Student: The target is a MarR family DNA-binding transcriptional regulator from Hyphomicrobiales: MQEPSETVTNAWVRLIRAGRAVAGQIEAELKAAGFPSLAWYDVLLSLKKAPEGRRTPREIEQEVLFEQYNLSRLLDRMEAEGLVRRIPYPGDRRRQFVEITLEGRDLQRRMWVVYGPAITRYIGCRFAEGEAEQLAVLLGRLAPSADAECSGNPG

The starting design is an 87-residue minibinder: SVEGLSLEELLEEIARLTAELGERAKDEDDQELVSLFYSIISYLEMGDPEEARRVLDYARSIARDKKNPLIREIDRLIEAAIEEAER

Co-folded model of the target and the binder:
Amino acid sequence: MQEPSETVTNAWVRLIRAGRAVAGQIEAELKAAGFPSLAWYDVLLSLKKAPEGRRTPREIEQEVLFEQYNLSRLLDRMEAEGLVRRIPYPGDRRRQFVEITLEGRDLQRRMWVVYGPAITRYIGCRFAEGEAEQLAVLLGRLAPSADAECSGNPG
Amino acid sequence: SVEGLSLEELLEEIARLTAELGERAKDEDDQELVSLFYSIISYLEMGDPEEARRVLDYARSIARDKKNPLIREIDRLIEAAIEEAER
Repeated sequence: MQEPSETVTNAWVRLIRAGRAVAGQIEAELKAAGFPSLAWYDVLLSLKKAPEGRRTPREIEQEVLFEQYNLSRLLDRMEAEGLVRRIPYPGDRRRQFVEITLEGRDLQRRMWVVYGPAITRYIGCRFAEGEAEQLAVLLGRLAPSADAECSGNPG
Repeated sequence: SVEGLSLEELLEEIARLTAELGERAKDEDDQELVSLFYSIISYLEMGDPEEARRVLDYARSIARDKKNPLIREIDRLIEAAIEEAER
């Protein structure tokens, strides 16, 4: 059994703590402005970018930034608020598309007015020029695929 | 209507131009317009020109400052298609 280095352990702890702290601060600003959570924004953005503004729930799960504990329940709540609707999937009664409404598109745009500047405050402003790009490159190494591993021993 | 084109023919031309806009989309507003234009086609195919017009009005608000001839042509064809569906 191999122990991680102190440096690698510290990087892990800081990654988790920073991610939670930044997301929590952004969520607090959205809530203070009367908006729903980033989970709602994530779904709306995913749908807005899709052809006809619609995706299956599986496609939504693949596109969203924040994993959803129960996407079906989230979608039900969003439908109740008039932000999305469900429509039949052609040729398969067990499947459905989720379609963004005009109200949902409008909400996503209004949420960005708060969310965009918050990203700048809690990430952009805390780095010197070029450091955010370097961070994105380093973090990108952590989540490329299931086949990524340490050198010399593919799994 | 546009010179004897049926609703179906108008929708086919709108779809063709919308696909072209999608291939040349430069920003998120262009991508949203593509999505909205496809939604309009779907509402017209379902016989709902009132909803198609609501979506068109929304699309026009996004396109307000865009000087893209393709977007203008798509808008013109959509207006004709909505009028054809309303008779």

Where do they meet?

Tutor: The binder's second and third helices face a largely charged patch of the target: Lys48, Leu102, Arg105, Asp106 and Arg109 on helices, Arg85, Ile87 and Glu99 on strands, and Ala50 through Arg54 in a loop. Every structure and outcome we discuss is computed, not measured.

Student: Were the binder to carry Ser35Leu+Arg54His, how would it fare?

Tutor: Likely far worse than the starting design, our incumbent, with no reliable pose. Binder Ser35 hydrogen-bonds to the target's Arg105 and the backbone of Ala50 and Gly53, which leucine's side chain cannot do. Binder Arg54 rests on target Leu102 and pairs with Glu103. Either loss could matter.

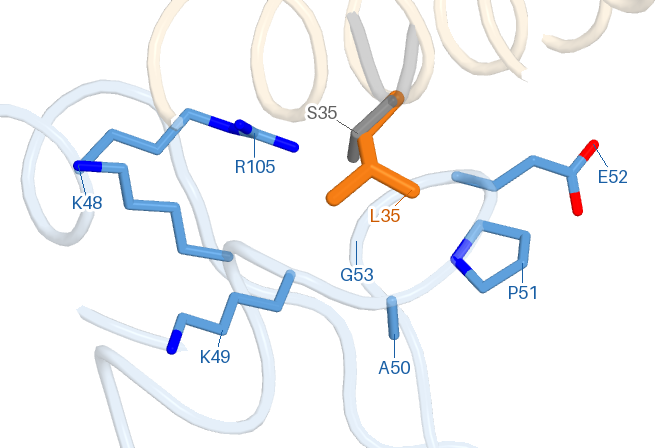
Ser35Leu overlaid on the incumbent's pose near target Ala50, Gly53 and Arg105, with the old side chain gray, the new orange and target residues blue. Here and below, any dashes link polar atoms that lie close in one sampled model; the discussion ignores those that don't recur across predictions.

Student: Is Glu32His+Ser35Arg harmful or helpful?

Tutor: Very harmful, the prediction suggests, and the binder's placement becomes uncertain. Its Glu32 forms salt bridges with target Lys48, Arg105 and Arg109. Removing that acid and adding arginine nearby plausibly trades attraction for repulsion.

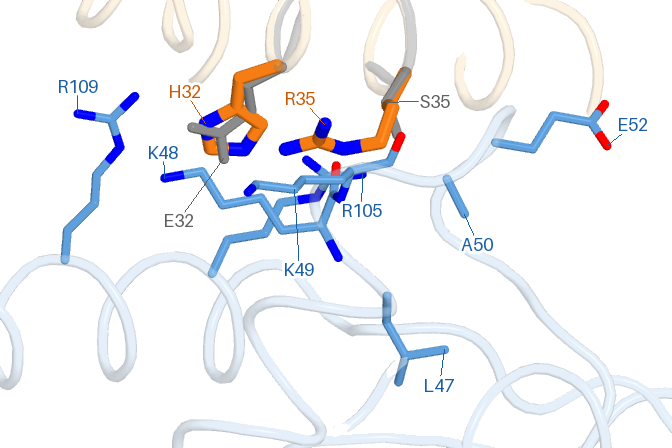
Glu32His+Ser35Arg overlaid on the incumbent's pose beside target Lys48, Arg105 and Arg109.

Student: What consequence does Glu32Gln+Arg54Ile have?

Tutor: Predicted binding becomes much weaker, with no dependable pose. Glutamine keeps glutamate's shape without its charge, hinting that charge matters, but isoleucine also gives up the salt bridge to target Glu103.

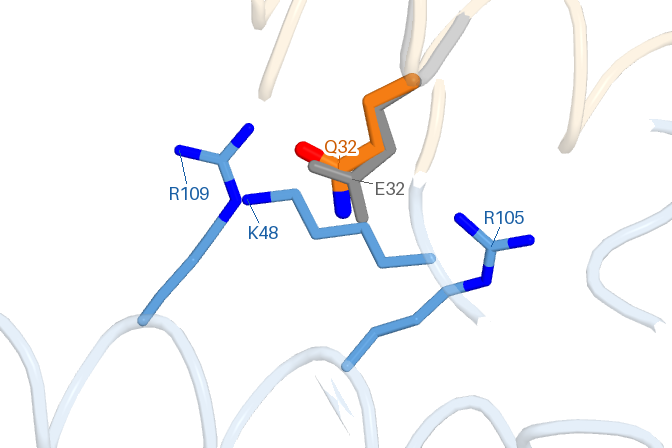
Glu32Gln overlaid on the incumbent's pose among target Lys48, Arg105 and Arg109.

Student: How would Glu51Asp+Arg54Leu+Val55Leu fare?

Tutor: Likely worse than the incumbent. On the third helix, Leu55 packs against target Leu102, which valine only brushed. However, Leu54 hardly reaches Leu102 and loses the Glu103 bridge, while the shorter Asp51 drops a faint contact with target Arg85. The new packing seems insufficient compensation.

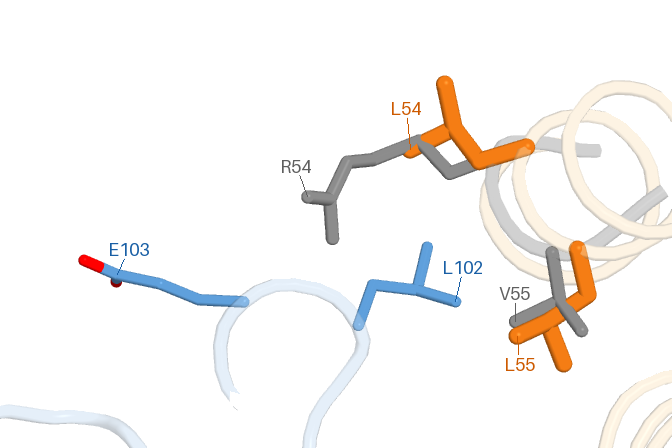
Arg54Leu+Val55Leu beside target Leu102 and Glu103.

Student: Does Glu32Ile+Leu36Tyr help or harm?

Tutor: It apparently harms greatly, leaving no trustworthy modelled pose. Isoleucine cannot form Glu32's salt bridges, and tyrosine may be too bulky where binder Leu36 lies against target Arg105.

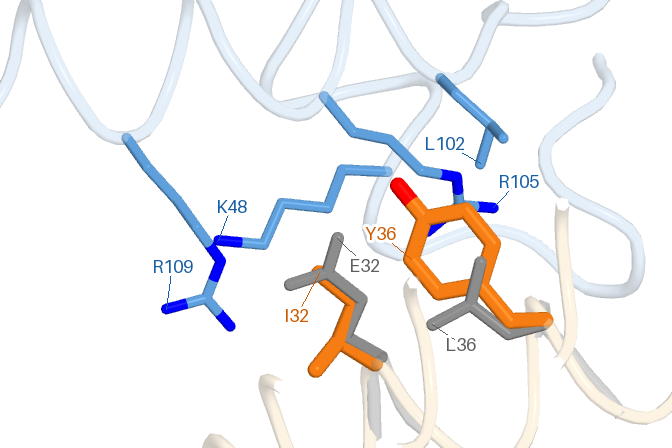
Glu32Ile+Leu36Tyr overlaid on the incumbent's pose near target Lys48, Arg105 and Arg109.

Student: What does Glu32Arg+Tyr43Phe+Ile62Leu do to binding?

Tutor: It is predicted to become far weaker, and the pose is unresolved. Arg32 would face three positive target residues. Phenylalanine also lacks the hydroxyl for Tyr43's hydrogen bonds to target Arg85 and Glu99, and leucine reshapes the side chain resting on Arg109.

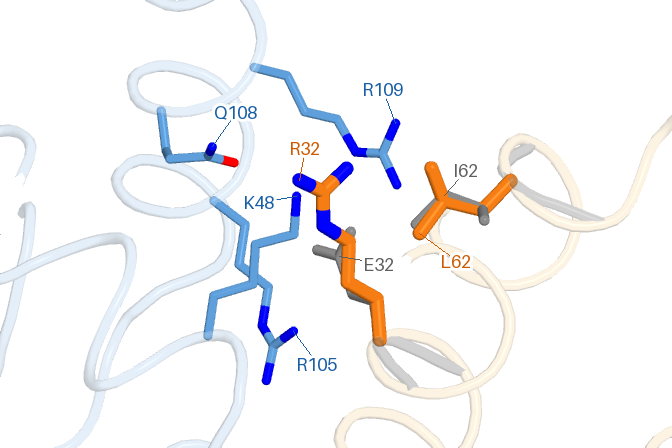
Glu32Arg+Ile62Leu overlaid on the incumbent's pose near target Lys48, Arg105 and Arg109.

Student: How would a binder with Ser35Glu+Arg54Asn compare?

Tutor: Likely worse than the incumbent. Glu35 touches target Pro51 and hydrogen-bonds to Glu52's backbone, but serine's bonds to Ala50, Gly53 and Arg105 disappear. Binder Asn54 only grazes target Leu102 and loses the Glu103 bridge. Both edits may contribute.

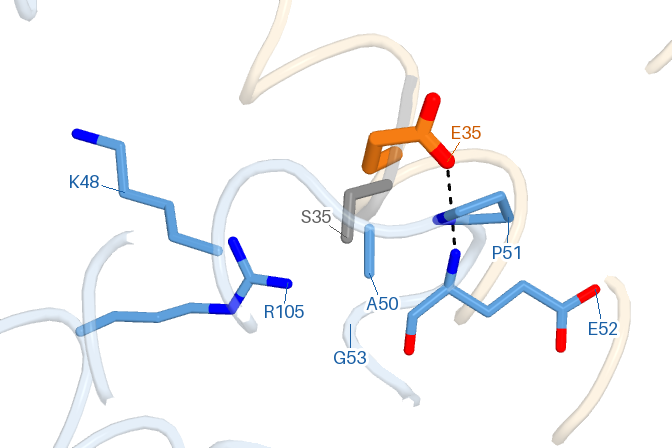
Ser35Glu beside target Ala50 through Gly53 and Arg105.

Student: Is Glu32Ile+Tyr38Lys+Val55Lys helpful or harmful?

Tutor: Strongly harmful, by prediction, with no settled pose. The acid at 32 goes again, one lysine replaces the ring lying on target Glu52, and another brings charge beside hydrophobic Leu102. The added positive charge may suit this arginine-rich site poorly.

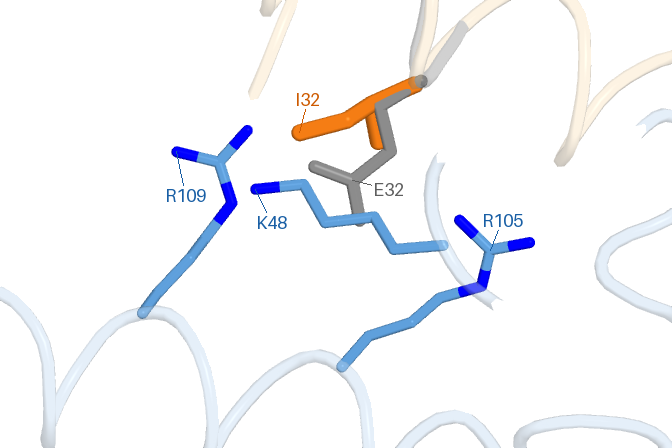
Glu32Ile overlaid on the incumbent's pose among target Lys48, Arg105 and Arg109.

Student: What follows from Met46Arg+Val55Gly?

Tutor: Predicted binding becomes stronger, so this is the new incumbent. Met46 had no stable target contact, whereas Arg46 forms a salt bridge with target Glu99, despite the target's nearby Arg54 and Arg85. Gly55, like valine, just skims Leu102. Elsewhere, binder Ser39 gains a hydrogen bond to target Arg105, while Glu32 loses its bridge there and Ser35 and Tyr43 lose bonds to Ala50 and Arg85. The new bridge is a plausible cause, though neither edit appears alone.

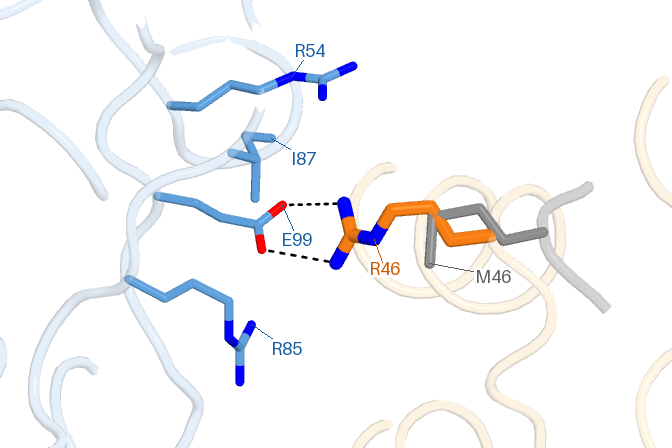
Met46Arg near target Arg54, Arg85, Ile87 and Glu99.

Student: Were it to carry Asp29Asn+Leu36Ser+Arg46Asn, how would it do?

Tutor: Likely far worse than the incumbent, without a convincing pose. The asparagines cannot form Asp29's salt bridge to target Arg109 or Arg46's to Glu99, and serine offers little of Leu36's packing on Arg105.

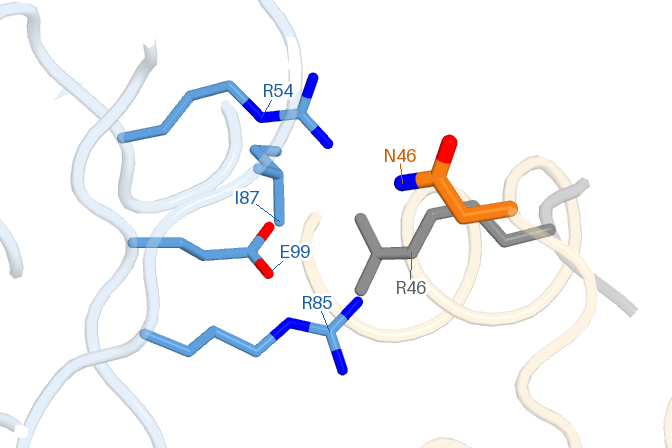
Arg46Asn near target Arg54, Arg85 and Glu99.

Student: Is Leu36Asn+Tyr38Lys+Gly55Ser harmful or helpful?

Tutor: Very harmful, apparently, as no clear pose is predicted. Polar side chains replace the leucine on target Arg105 and the ring on Glu52, and serine arrives beside Leu102. Charged residues have hydrocarbon stems, and covering those may matter here.

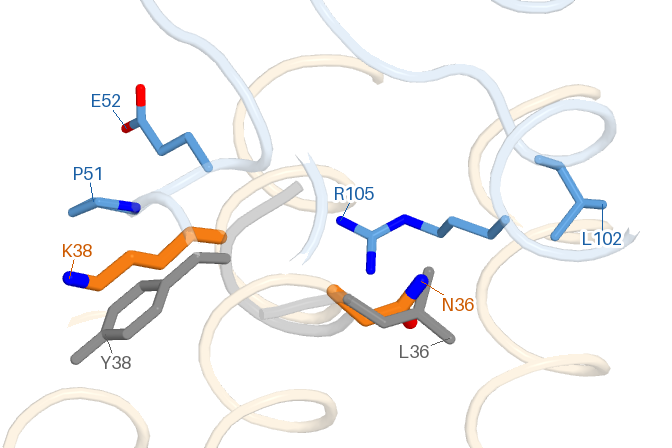
Leu36Asn+Tyr38Lys near target Pro51, Glu52, Leu102 and Arg105.

Student: What consequence does Glu32Thr+Arg46Tyr+Arg54Glu have?

Tutor: Modelled binding becomes much weaker, and the docking is uncertain. The first two edits remove the charges pairing with target Lys48, Arg109 and Glu99. The third puts an acid where arginine paired with target Glu103, inviting repulsion.

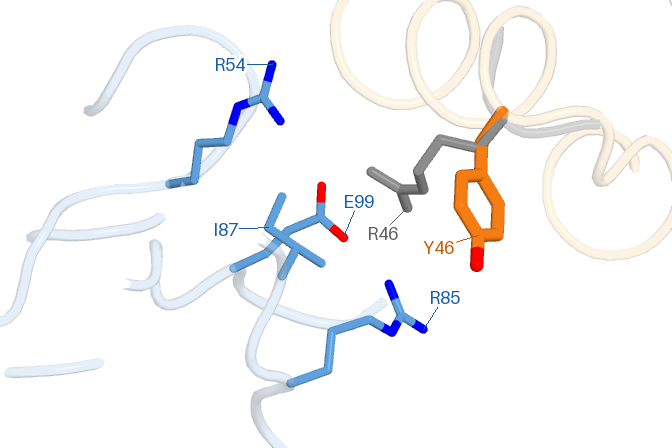
Arg46Tyr overlaid on the incumbent's pose near target Arg54, Arg85 and Glu99.

Student: How would Ala15Gly+Arg46Val fare?

Tutor: Likely far worse than the incumbent. Val46 makes no lasting target contact, so the Glu99 bridge goes, although binder Glu32 regains its bridge to target Arg105. That supports a role for Arg46. Still, glycine could destabilize the first helix, even though position 15 has no regular contact with the target.

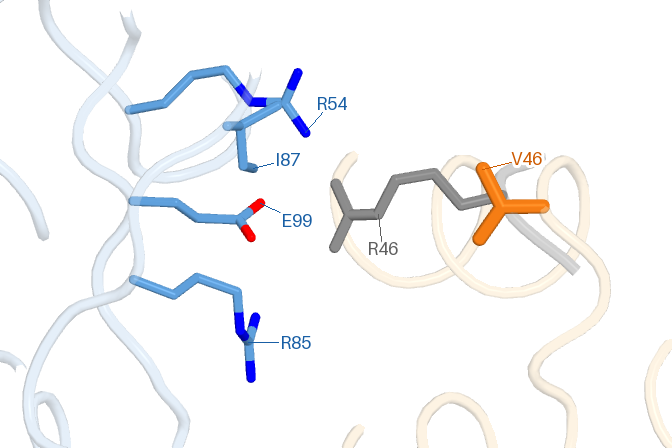
Arg46Val near target Arg54, Arg85 and Glu99.

Student: Does Tyr38His+Tyr43Trp+Tyr58Phe harm or help?

Tutor: It is predicted to help, and becomes the incumbent. His38 keeps the packing on target Glu52. Tyr43 had only glancing contacts left, while Trp43 hydrogen-bonds to target Glu99 and packs against Leu102. Phe58 adds target Leu102 and Arg109 to tyrosine's contacts with Arg105 and Asp106. Binder Glu32 and Ser35 also recover their links to Arg105 and Ala50. Better burial of Leu102 may explain the gain, but no single edit can take credit.

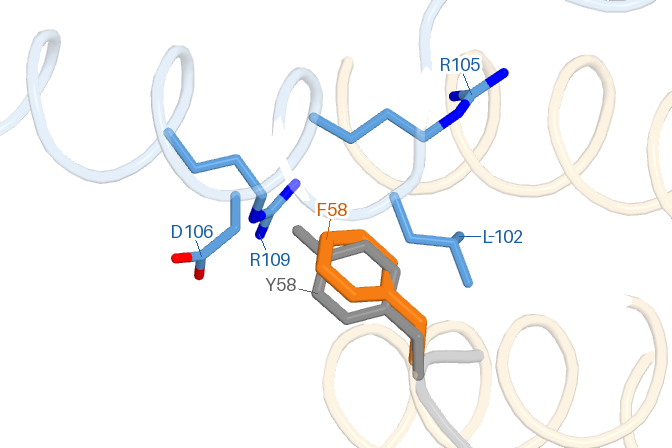
Tyr58Phe against target Leu102, Arg105, Asp106 and Arg109.

Student: What does Leu5Met+His38Leu do to binding?

Tutor: Predicted binding is about unchanged, so the incumbent stays. Position 5, in a binder loop, makes no steady contact either way. Leu38 still lies on target Glu52 and adds Pro51, suggesting that a ring is optional there.

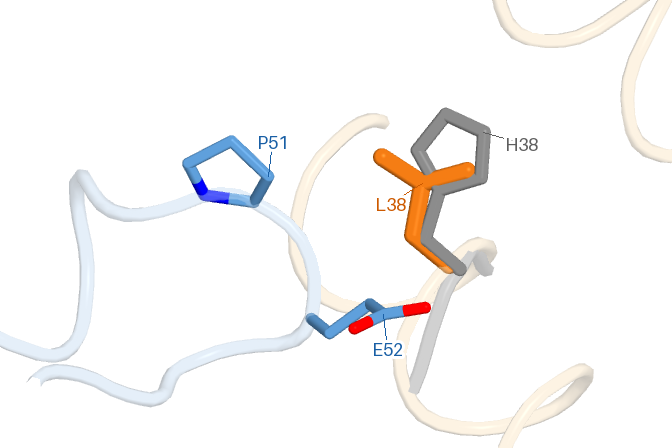
His38Leu beside target Pro51 and Glu52.

Student: How would the binder fare with Phe58Glu+Ile62Phe?

Tutor: Likely far worse than the incumbent. Glu58 still touches target Leu102 and bridges to Arg109, but loses the packing on Arg105 and Asp106. Phe62, like isoleucine, rests on Arg109. Binder Asp29 loses its Arg109 bridge, and Ser35 and Ser39 lose hydrogen bonds to the target loop. One new salt bridge seems poor payment for all that.

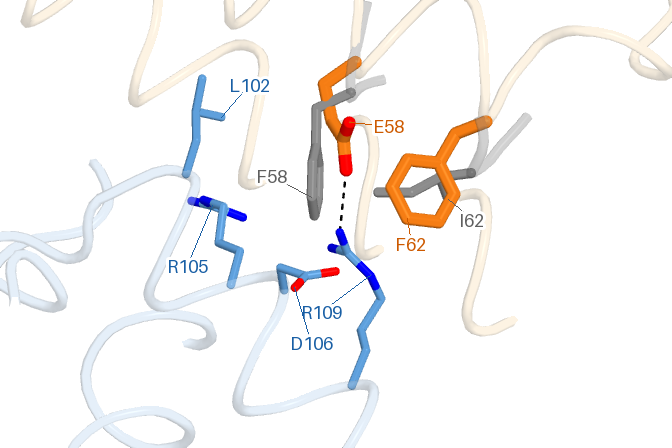
Phe58Glu+Ile62Phe near target Leu102, Arg105, Asp106 and Arg109.

Student: Which design comes out best?

Tutor: The one carrying Met46Arg+Val55Gly and Tyr38His+Tyr43Trp+Tyr58Phe. It is predicted to bind far better than the start, with a confidently modelled interface. Its sequence is: SVEGLSLEELLEEIARLTAELGERAKDEDDQELVSLFHSIISWLERGDPEEARRGLDFARSIARDKKNPLIREIDRLIEAAIEEAER

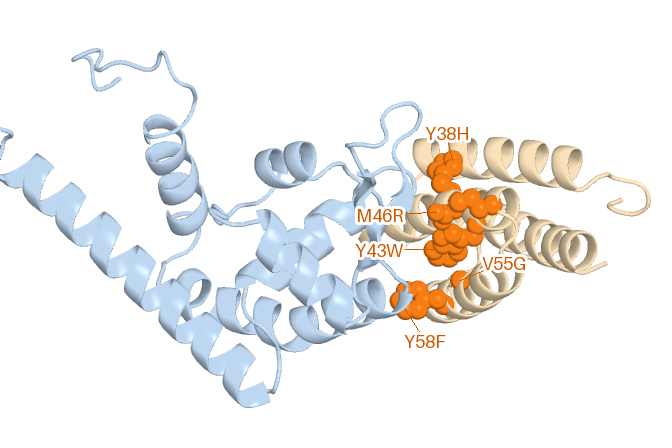
The final complex, with the target pale blue, the binder pale orange and side chains differing from the start as orange spheres.

Student: So what does this target want from a binder?

Tutor: The predictions favor matched charges around a packed center, though edits always came in groups, so individual roles are inferred. Binder Asp29 and Glu32 supply acids for target Arg109, with Glu32 also reaching Lys48 and Arg105. Binder Arg46 pairs with target Glu99, and Glu51 with Arg85. Small, polar Ser35 and Ser39 hydrogen-bond to the target's backbone around the loop.

For packing, they favor aromatic Trp43 and Phe58 on target Leu102, and aliphatic Leu36 and Ile62 on Arg105 and Arg109. Position 38 accepts histidine or leucine against target Glu52.

They argue against removing the acid at 32, enlarging Ser35, replacing Leu36 or Arg46, or putting an acid at 58. Every variant replacing binder Arg54 also fares worse, so it is safest kept, although it is not among the final design's main contacts.